# Nanobody design against a bacterial putative integron gene cassette protein

Target, a putative integron gene cassette protein (possibly a single domain): MPAVSVQITRYVDDHFPGFVECVIVDALGATHTFVEKVPVVSAESLSAASTYPCSGEIECEICREWQDAEGLAFSNVRIESPWGVESTSGEAEFTVSSSQLRHAGPCV

Starting nanobody binder, numbered sequentially along the chain: EVQLVESGGGLVQAGGSLGLSCSASGLIVSLSRMGWYRQAPGKQREFVARIYVEGVILYADTVKGRFTISRDNAKNTVYLQMNSLKPEDTAVYYCSSIDPNFRKYWGQGTLVTVSS

A model of the two together, with the target as the first chain:
């Protein structure tokens, strides 16, 4: 399953299973903020006592891939599959640099 | 066809209370992640509250302690109780859902105006 890299910026809520704020910077440099359950973004047991910022990832669906005239690779991703993730503004589709992805593939 | 219909918006003085409802059809609230967002004029839409299928609840920092999300599965309805309202809470409030197939739905919104 492909995943987009995120930076986990802070611990925000201790209700089980714990919630963190994280960010994705898209291909245009815009920052998108998410608040999600710790297991959705990290394999580690994060808590208020953990060190931030730290690295995480969100599984996603890759919808489209291309290269620009300089050969830089880009991807359009939807993060609402498979975990129902959306940004704090309610958006779930982004264009990112393909270097931000763990796996690349066509949108299904 | 899925429809989310918000109601309960209106004008209220600062410090007052207001209850919003979101009636759902074409989806089952108990099987869906339900939430509230709001958008003030000239501002980006922002997360307010979310209730997950298993019953876990998350609030935005700006409303924690003042707002309460709940659901009534038998009525297929989600609620947002808003207490200690401030002028900064003035916005159009939207109900949202993510169903078991990860399809996202939005209501048309209900306006809440908090006067000082």
């Amino acid at each position: 399953m492909p995943a987009v890299s995120v930076q986990i910026t802070r611990y925000v809520d201790d209700h089980f299973p714990g919630f963190v704020e994280c960010v994705i910077v898209d291909a245009l440099g815009a920052t998108h903020t998410f608040v999600e359950k710790v297991p959705v973004v990290s394999a580690e047991s994060l808590s208020a006592a953990s060190t931030y910022p730290c690295s995480g990832e969100i599984e996603c669906e890759i919808c489209r891939e291309w290269q620009d005239a300089e050969g830089l690779a880009f991807s359009n991703v939807r993060i609402e599959s498979p975990w129902g993730v959306e940004s704090t503004s309610g958006e779930a589709e982004f264009t990112v640099s393909s270097s931000q992805l763990r796996h690349a593939g066509p949108c299904v | 066809e899925v429809q989310l219909v918000e109601s309960g918006g209106g004008l209220v003085q600062a410090g007052g209370s207001l209850g919003l409802s979101c009636s759902a059809s074409g989806l089952i609230v108990s099987l869906s992640r339900m939430g509230w967002y709001r958008q003030a004029p000239g501002k980006q839409r922002e997360f307010v509250a979310r209730i997950y299928v298993e019953g876990v609840i998350l609030y935005a920092d700006t409303v924690k302690g003042r707002f309460t999300i709940s659901r009534d599965n038998a009525k297929n309805t989600v609620y947002l109780q808003m207490n200690s309202l401030k002028p900064e809470d003035t916005a159009v409030y939207y109900c949202s859902s993510i169903d078991p197939n990860f399809r996202k739905y939005w209501g048309q919104g209900t306006l809440v105006t908090v006067s000082s």

All structures and binding outcomes here were computed, and none was checked by experiment.

## Trial 1: R50F, I98L and K104R

In CDR2, the binder's Arg50 formed a salt bridge with target Glu36 and a hydrogen bond to the Val35 backbone. In CDR3, Ile98 rested against target Gly84, and Lys104 paired with target Glu86. The R50F/I98L/K104R mutant was predicted to bind far less avidly than the starting design, which remained the current lead. No reliable complex emerged. Losing the Arg50 charge was a plausible cause, but the three effects could not be separated.

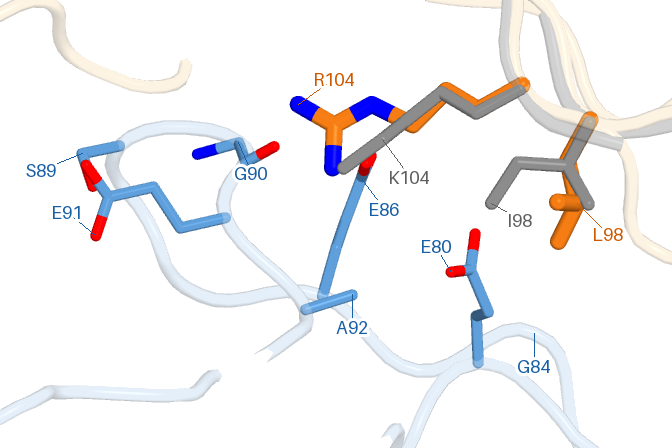
K104R and I98L near target Glu80, Gly84 and Glu86, with old side chains gray, new ones orange and target residues blue. Throughout, dashed lines are the polar contacts of just the one model drawn; the description keeps to bonds found in a majority of the models.

## Trial 2: R33A, R50Y and L58E

The binder's Arg33, in CDR1, bridged target Glu36 and Glu86 and hydrogen-bonded to the Gly84 backbone. Arg50 also engaged Glu36, while Leu58 in CDR2 lay against target Phe19 and Val35. Introducing R33A, R50Y and L58E sharply lowered predicted binding, and the set was dropped. The variant had no dependable pose. It removed two positive charges from an acidic patch and put a carboxylate beside hydrophobic residues, either of which could have hurt.

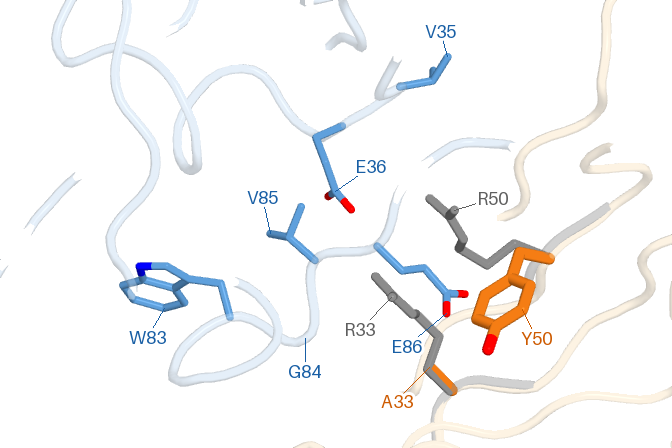
R33A and R50Y near target Glu36, Gly84 and Glu86.

## Trial 3: R50Y

R50Y alone replaced the binder arginine that held target Glu36 and the Val35 backbone. Modelled binding worsened greatly, so the current lead stood. The placement of the binder became uncertain, suggesting that tyrosine could not stand in for arginine among these neighbors.

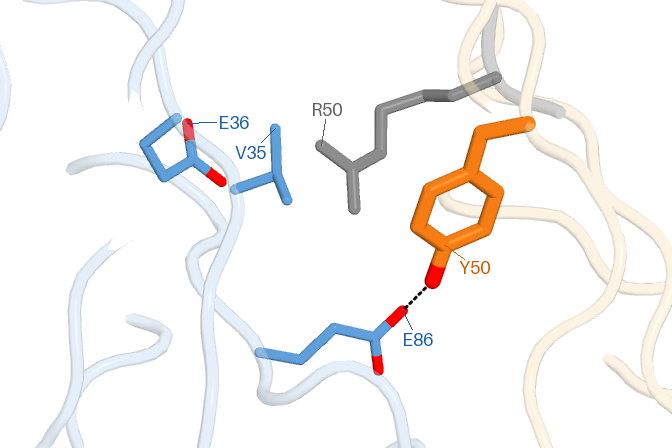
R50Y with target Val35, Glu36 and Glu86.

## Trial 4: Y52H

The binder's Tyr52, in CDR2, lay against target Phe19 and Lys37 and hydrogen-bonded to Glu36. With Y52H, the complex was expected to form less readily, and tyrosine was retained. His52 kept only the Phe19 contact, and the binder shifted. Its Phe47, Glu54 and Val56 gained packing against target Ser89, Lys37 and Asp13, respectively, but Tyr37 lost packing against Glu86 and Ser89, and Gln44 against Ser89. Histidine was probably too short to span the same partners.

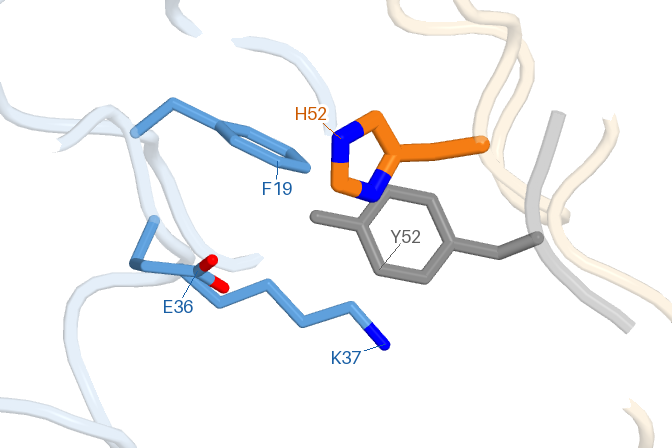
Y52H with target Phe19, Glu36 and Lys37.

## Trial 5: Y52R

Y52R put a long, positive side chain where the binder's ring met target Phe19, Glu36 and Lys37. The substitution greatly reduced predicted affinity and was discarded. No credible arrangement was found. Arginine might have paired with Glu36, but it likely fitted Phe19 poorly and was repelled by Lys37.

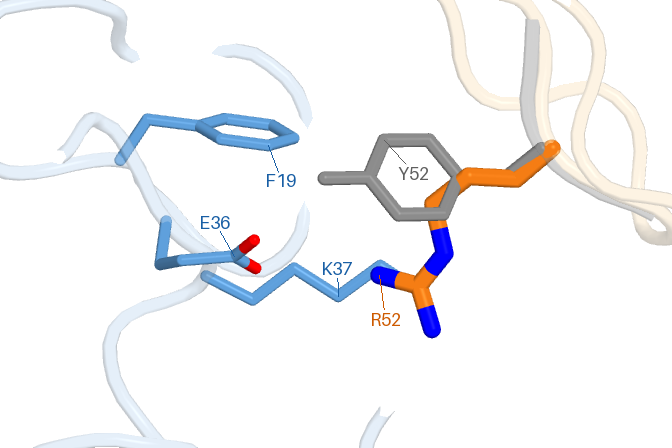
Y52R with target Phe19, Glu36 and Lys37.

## Trial 6: K104Y

The binder's Lys104 formed a salt bridge with target Glu86. The K104Y mutant was predicted to bind less avidly than the current lead, so lysine stayed. The complex could not be modelled with confidence, perhaps because a neutral ring left Glu86 with one fewer charged partner.

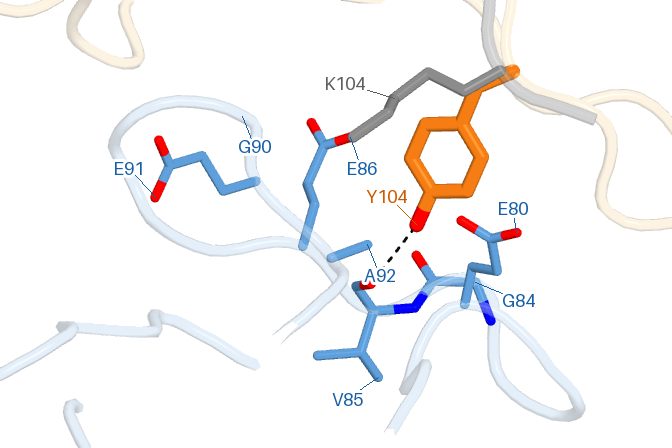
K104Y near target Glu80, Glu86 and Gly90.

## Trial 7: R33Y

The binder's Arg33 reached target Glu36, Glu86 and the Gly84 backbone. Introducing R33Y raised predicted binding substantially, and this variant became the current lead. Tyr33 lay against target Trp83 and Gly84 and hydrogen-bonded to the Trp83 backbone. The binder's Arg50 switched its backbone hydrogen bond from Val35 to Gly84, Tyr52 gained packing against Glu36, and the Ile57 backbone bonded to target His15. The ring apparently suited the Trp83 loop and may have relieved crowding between two arginines sharing Glu36.

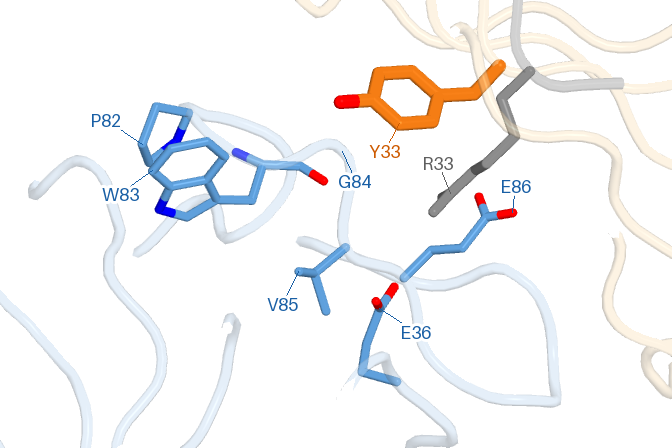
R33Y with target Glu36, Trp83, Gly84 and Glu86.

## Trial 8: Y52H

With Tyr33 in place, Y52H replaced a binder tyrosine that touched target Phe19, Glu36 and Lys37 and hydrogen-bonded to Glu36. Computed binding fell steeply, and the substitution was rejected. No trustworthy pose resulted, again consistent with a need for tyrosine's reach and hydroxyl.

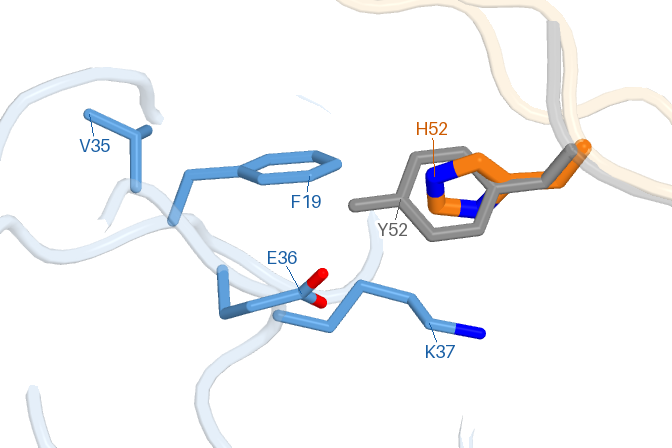
Y52H with target Phe19, Val35, Glu36 and Lys37.

## Trial 9: R50Y

In the current lead, the binder's Arg50 paired with target Glu36 and bonded to the Gly84 backbone. After R50Y, the complex was expected to form far less readily, so arginine remained. The binding mode was unresolved. Tyrosines at both 33 and 50 left Glu36 without a salt bridge, which probably contributed.

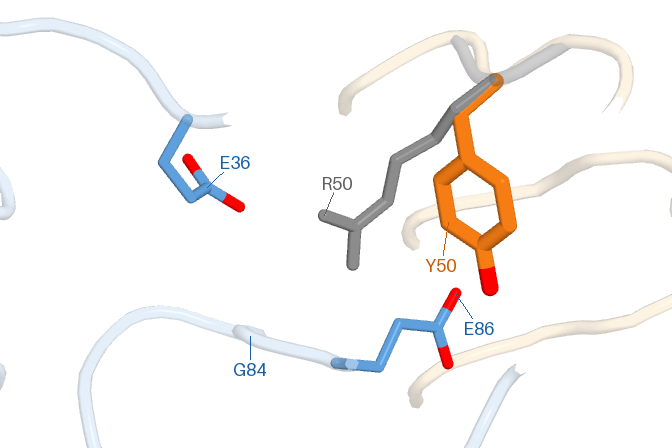
R50Y with target Glu36, Gly84 and Glu86.

## Trial 10: L58V

The binder's Leu58 covered target Phe19 and Val35. The L58V substitution markedly reduced predicted affinity and was not carried forward. There was no convincing pose to inspect. The shorter valine may have fallen short of the hydrophobic patch in this background.

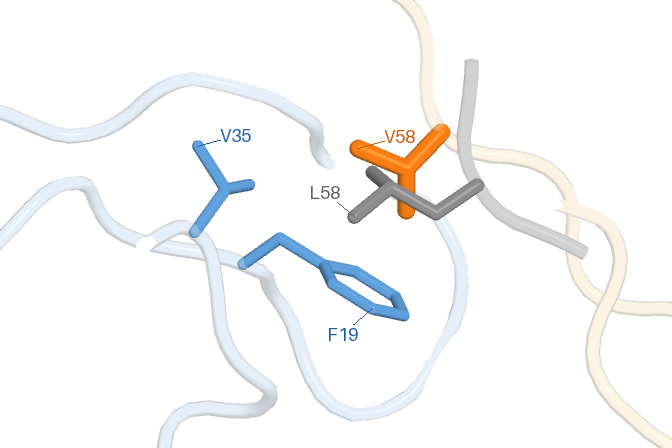
L58V with target Phe19 and Val35.

## Trial 11: Y52E

Y52E placed a negative charge where the binder's tyrosine contacted target Phe19, Glu36 and Lys37. The mutant was predicted to bind much less avidly than the current lead and was set aside. It did not settle into a reliable complex. Any attraction to Lys37 was probably outweighed by repulsion from Glu36 and loss of the ring.

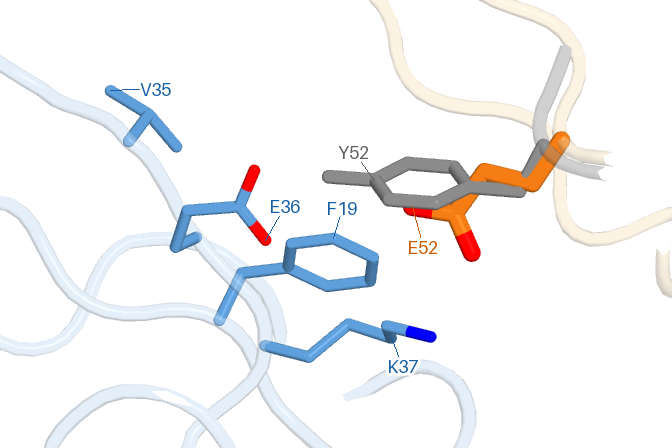
Y52E with target Phe19, Val35, Glu36 and Lys37.

## Trial 12: Y33K, R50Y and I57T

The binder's Tyr33 contacted target Trp83 and Gly84, Arg50 held Glu36 and the Gly84 backbone, and the backbone of Ile57 in CDR2 bonded to His15. Introducing Y33K, R50Y and I57T raised predicted binding, and all three entered the current lead.

Lys33 formed salt bridges with target Glu36 and Glu86 and bonded to the Gly84 backbone. Tyr50 rested on Glu86, while Thr57 only grazed Phe19. The binder's Ile98 and Lys104 gained packing against Glu86 and Gly90, respectively. In effect, the charge and the ring had traded places, which may explain why Tyr50 was now accommodated. Arg33 had not supported Tyr50 in trial 3, so charge alone was insufficient, and no single substitution could be credited.

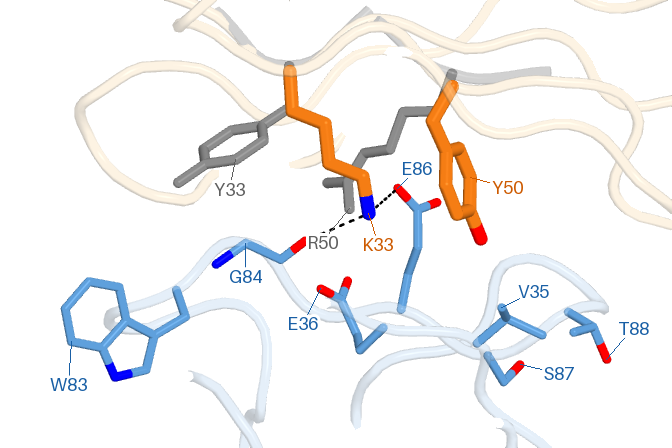
Y33K and R50Y with target Glu36, Trp83, Gly84 and Glu86.

## Trial 13: L58V

The binder's Leu58 still lay against target Phe19 and Val35 when L58V was applied to the new background. Modelled binding improved, and the variant became the current lead. Val58 kept both contacts, while framework Tyr37 and Phe47 gained packing against target Thr88 and Val35, respectively. The contrast with trial 10 suggested that the smaller side chain allowed closer seating only after the changes at 33, 50 and 57.

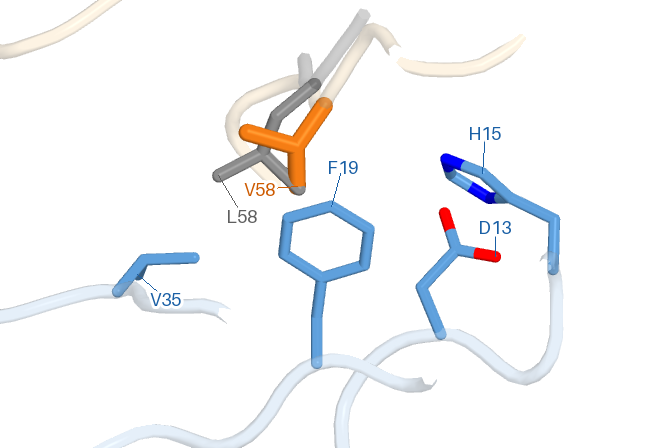
L58V with target Asp13, His15, Phe19 and Val35.

## Trial 14: Y52E

The binder's Tyr52 had kept its packing against target Phe19, Glu36 and Lys37 and its hydrogen bond to Glu36. With Y52E, the complex was expected to form much less readily, and the current lead was unchanged. The pose was again uncertain, so the changes nearby had apparently not made room for an acid beside Glu36.

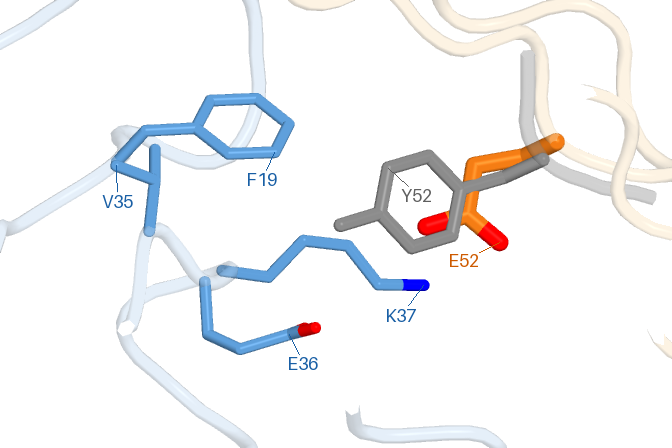
Y52E with target Phe19, Val35, Glu36 and Lys37.

## Trial 15: Y50R

Y50R restored the binder's original arginine in place of the tyrosine resting on target Glu86. The substitution strongly reduced predicted affinity, so Tyr50 was kept. Arg50 regained its bonds to Glu36 and the Val35 backbone, but Lys33 lost its salt bridge to Glu86, and both Phe47 and Val58 lost contact with Val35. Two neighboring positive residues seemed to compete for Glu36 at the expense of the surrounding fit.

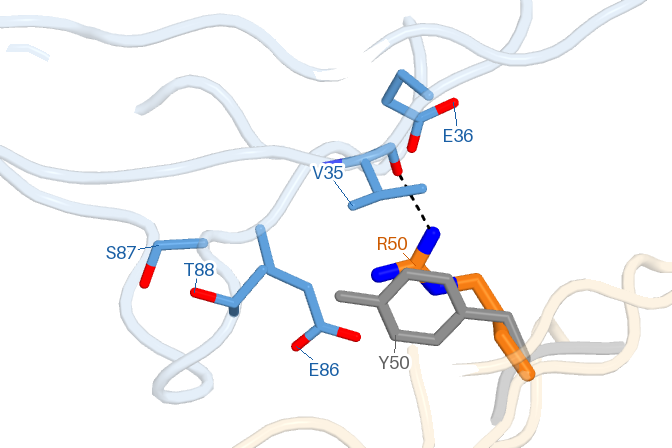
Y50R with target Val35, Glu36 and Glu86.

## Trial 16: V58N

The binder's Val58 sat against target Phe19 and Val35. The V58N mutant was predicted to bind far less avidly than the current lead and was dropped. No well-defined complex was obtained, probably because a polar amide suited this hydrophobic patch poorly.

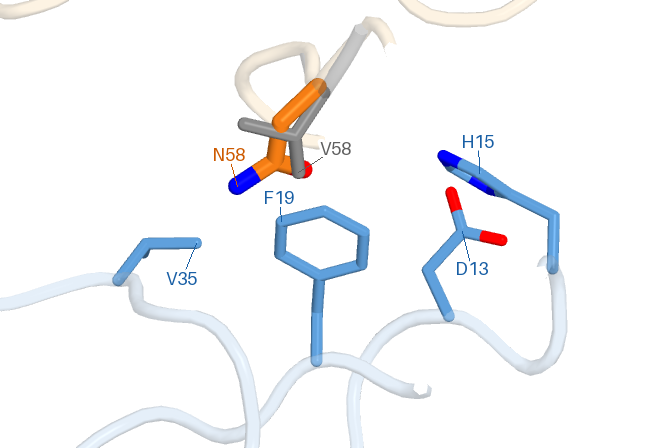
V58N with target Asp13, His15, Phe19 and Val35.

## What the predictions favored

The best design came from trial 13 and differed from the start by R33K, R50Y, I57T and L58V. Its interface was modelled with confidence, and its predicted binding was far better than that of the starting design.

Final sequence: EVQLVESGGGLVQAGGSLGLSCSASGLIVSLSKMGWYRQAPGKQREFVAYIYVEGVTVYADTVKGRFTISRDNAKNTVYLQMNSLKPEDTAVYYCSSIDPNFRKYWGQGTLVTVSS

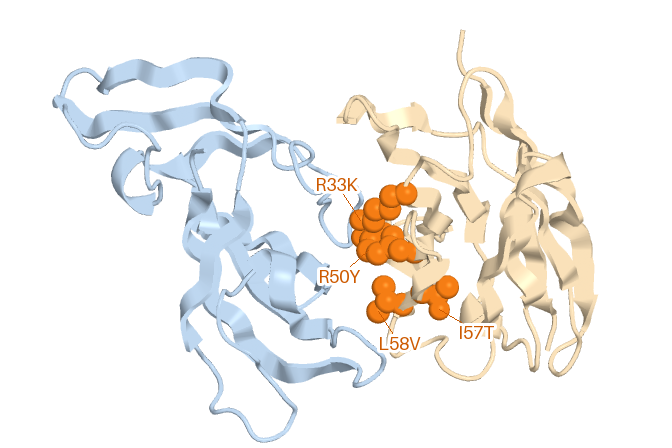
The whole final complex, with the target pale blue, the binder pale orange and side chains that differ from the start as orange spheres.

At target Glu36 and Glu86, the predictions favored one positive residue and one tyrosine across binder positions 33 and 50. Tyr33 with Arg50 improved on the start, and Lys33 with Tyr50, accompanied by Thr57, did better still. Two positive residues or two tyrosines fared worse, as did Arg33 with Tyr50. Lysine was preferred to tyrosine at binder position 104, which also faced Glu86.

Around target Phe19, they favored tyrosine at binder position 52, combining ring packing with a hydrogen bond to Glu36. Position 58 called for an aliphatic side chain against Phe19 and Val35, leucine or valine depending on its neighbors.

Binder Tyr37, Gln44, Arg45, Phe47 and Trp106 held the target's Glu86–Gly90 stretch, and Ile98 and Phe102 lay along the loop around Pro82. Binder Glu54, Asp61 and Lys64 paired with target Lys37, Arg10 and Asp13, respectively. None of these was varied alone, so their importance was inferred only from contacts.

The predictions argued against histidine or charged residues at binder position 52, a polar residue at 58, and leaving target Glu36 without a positive partner.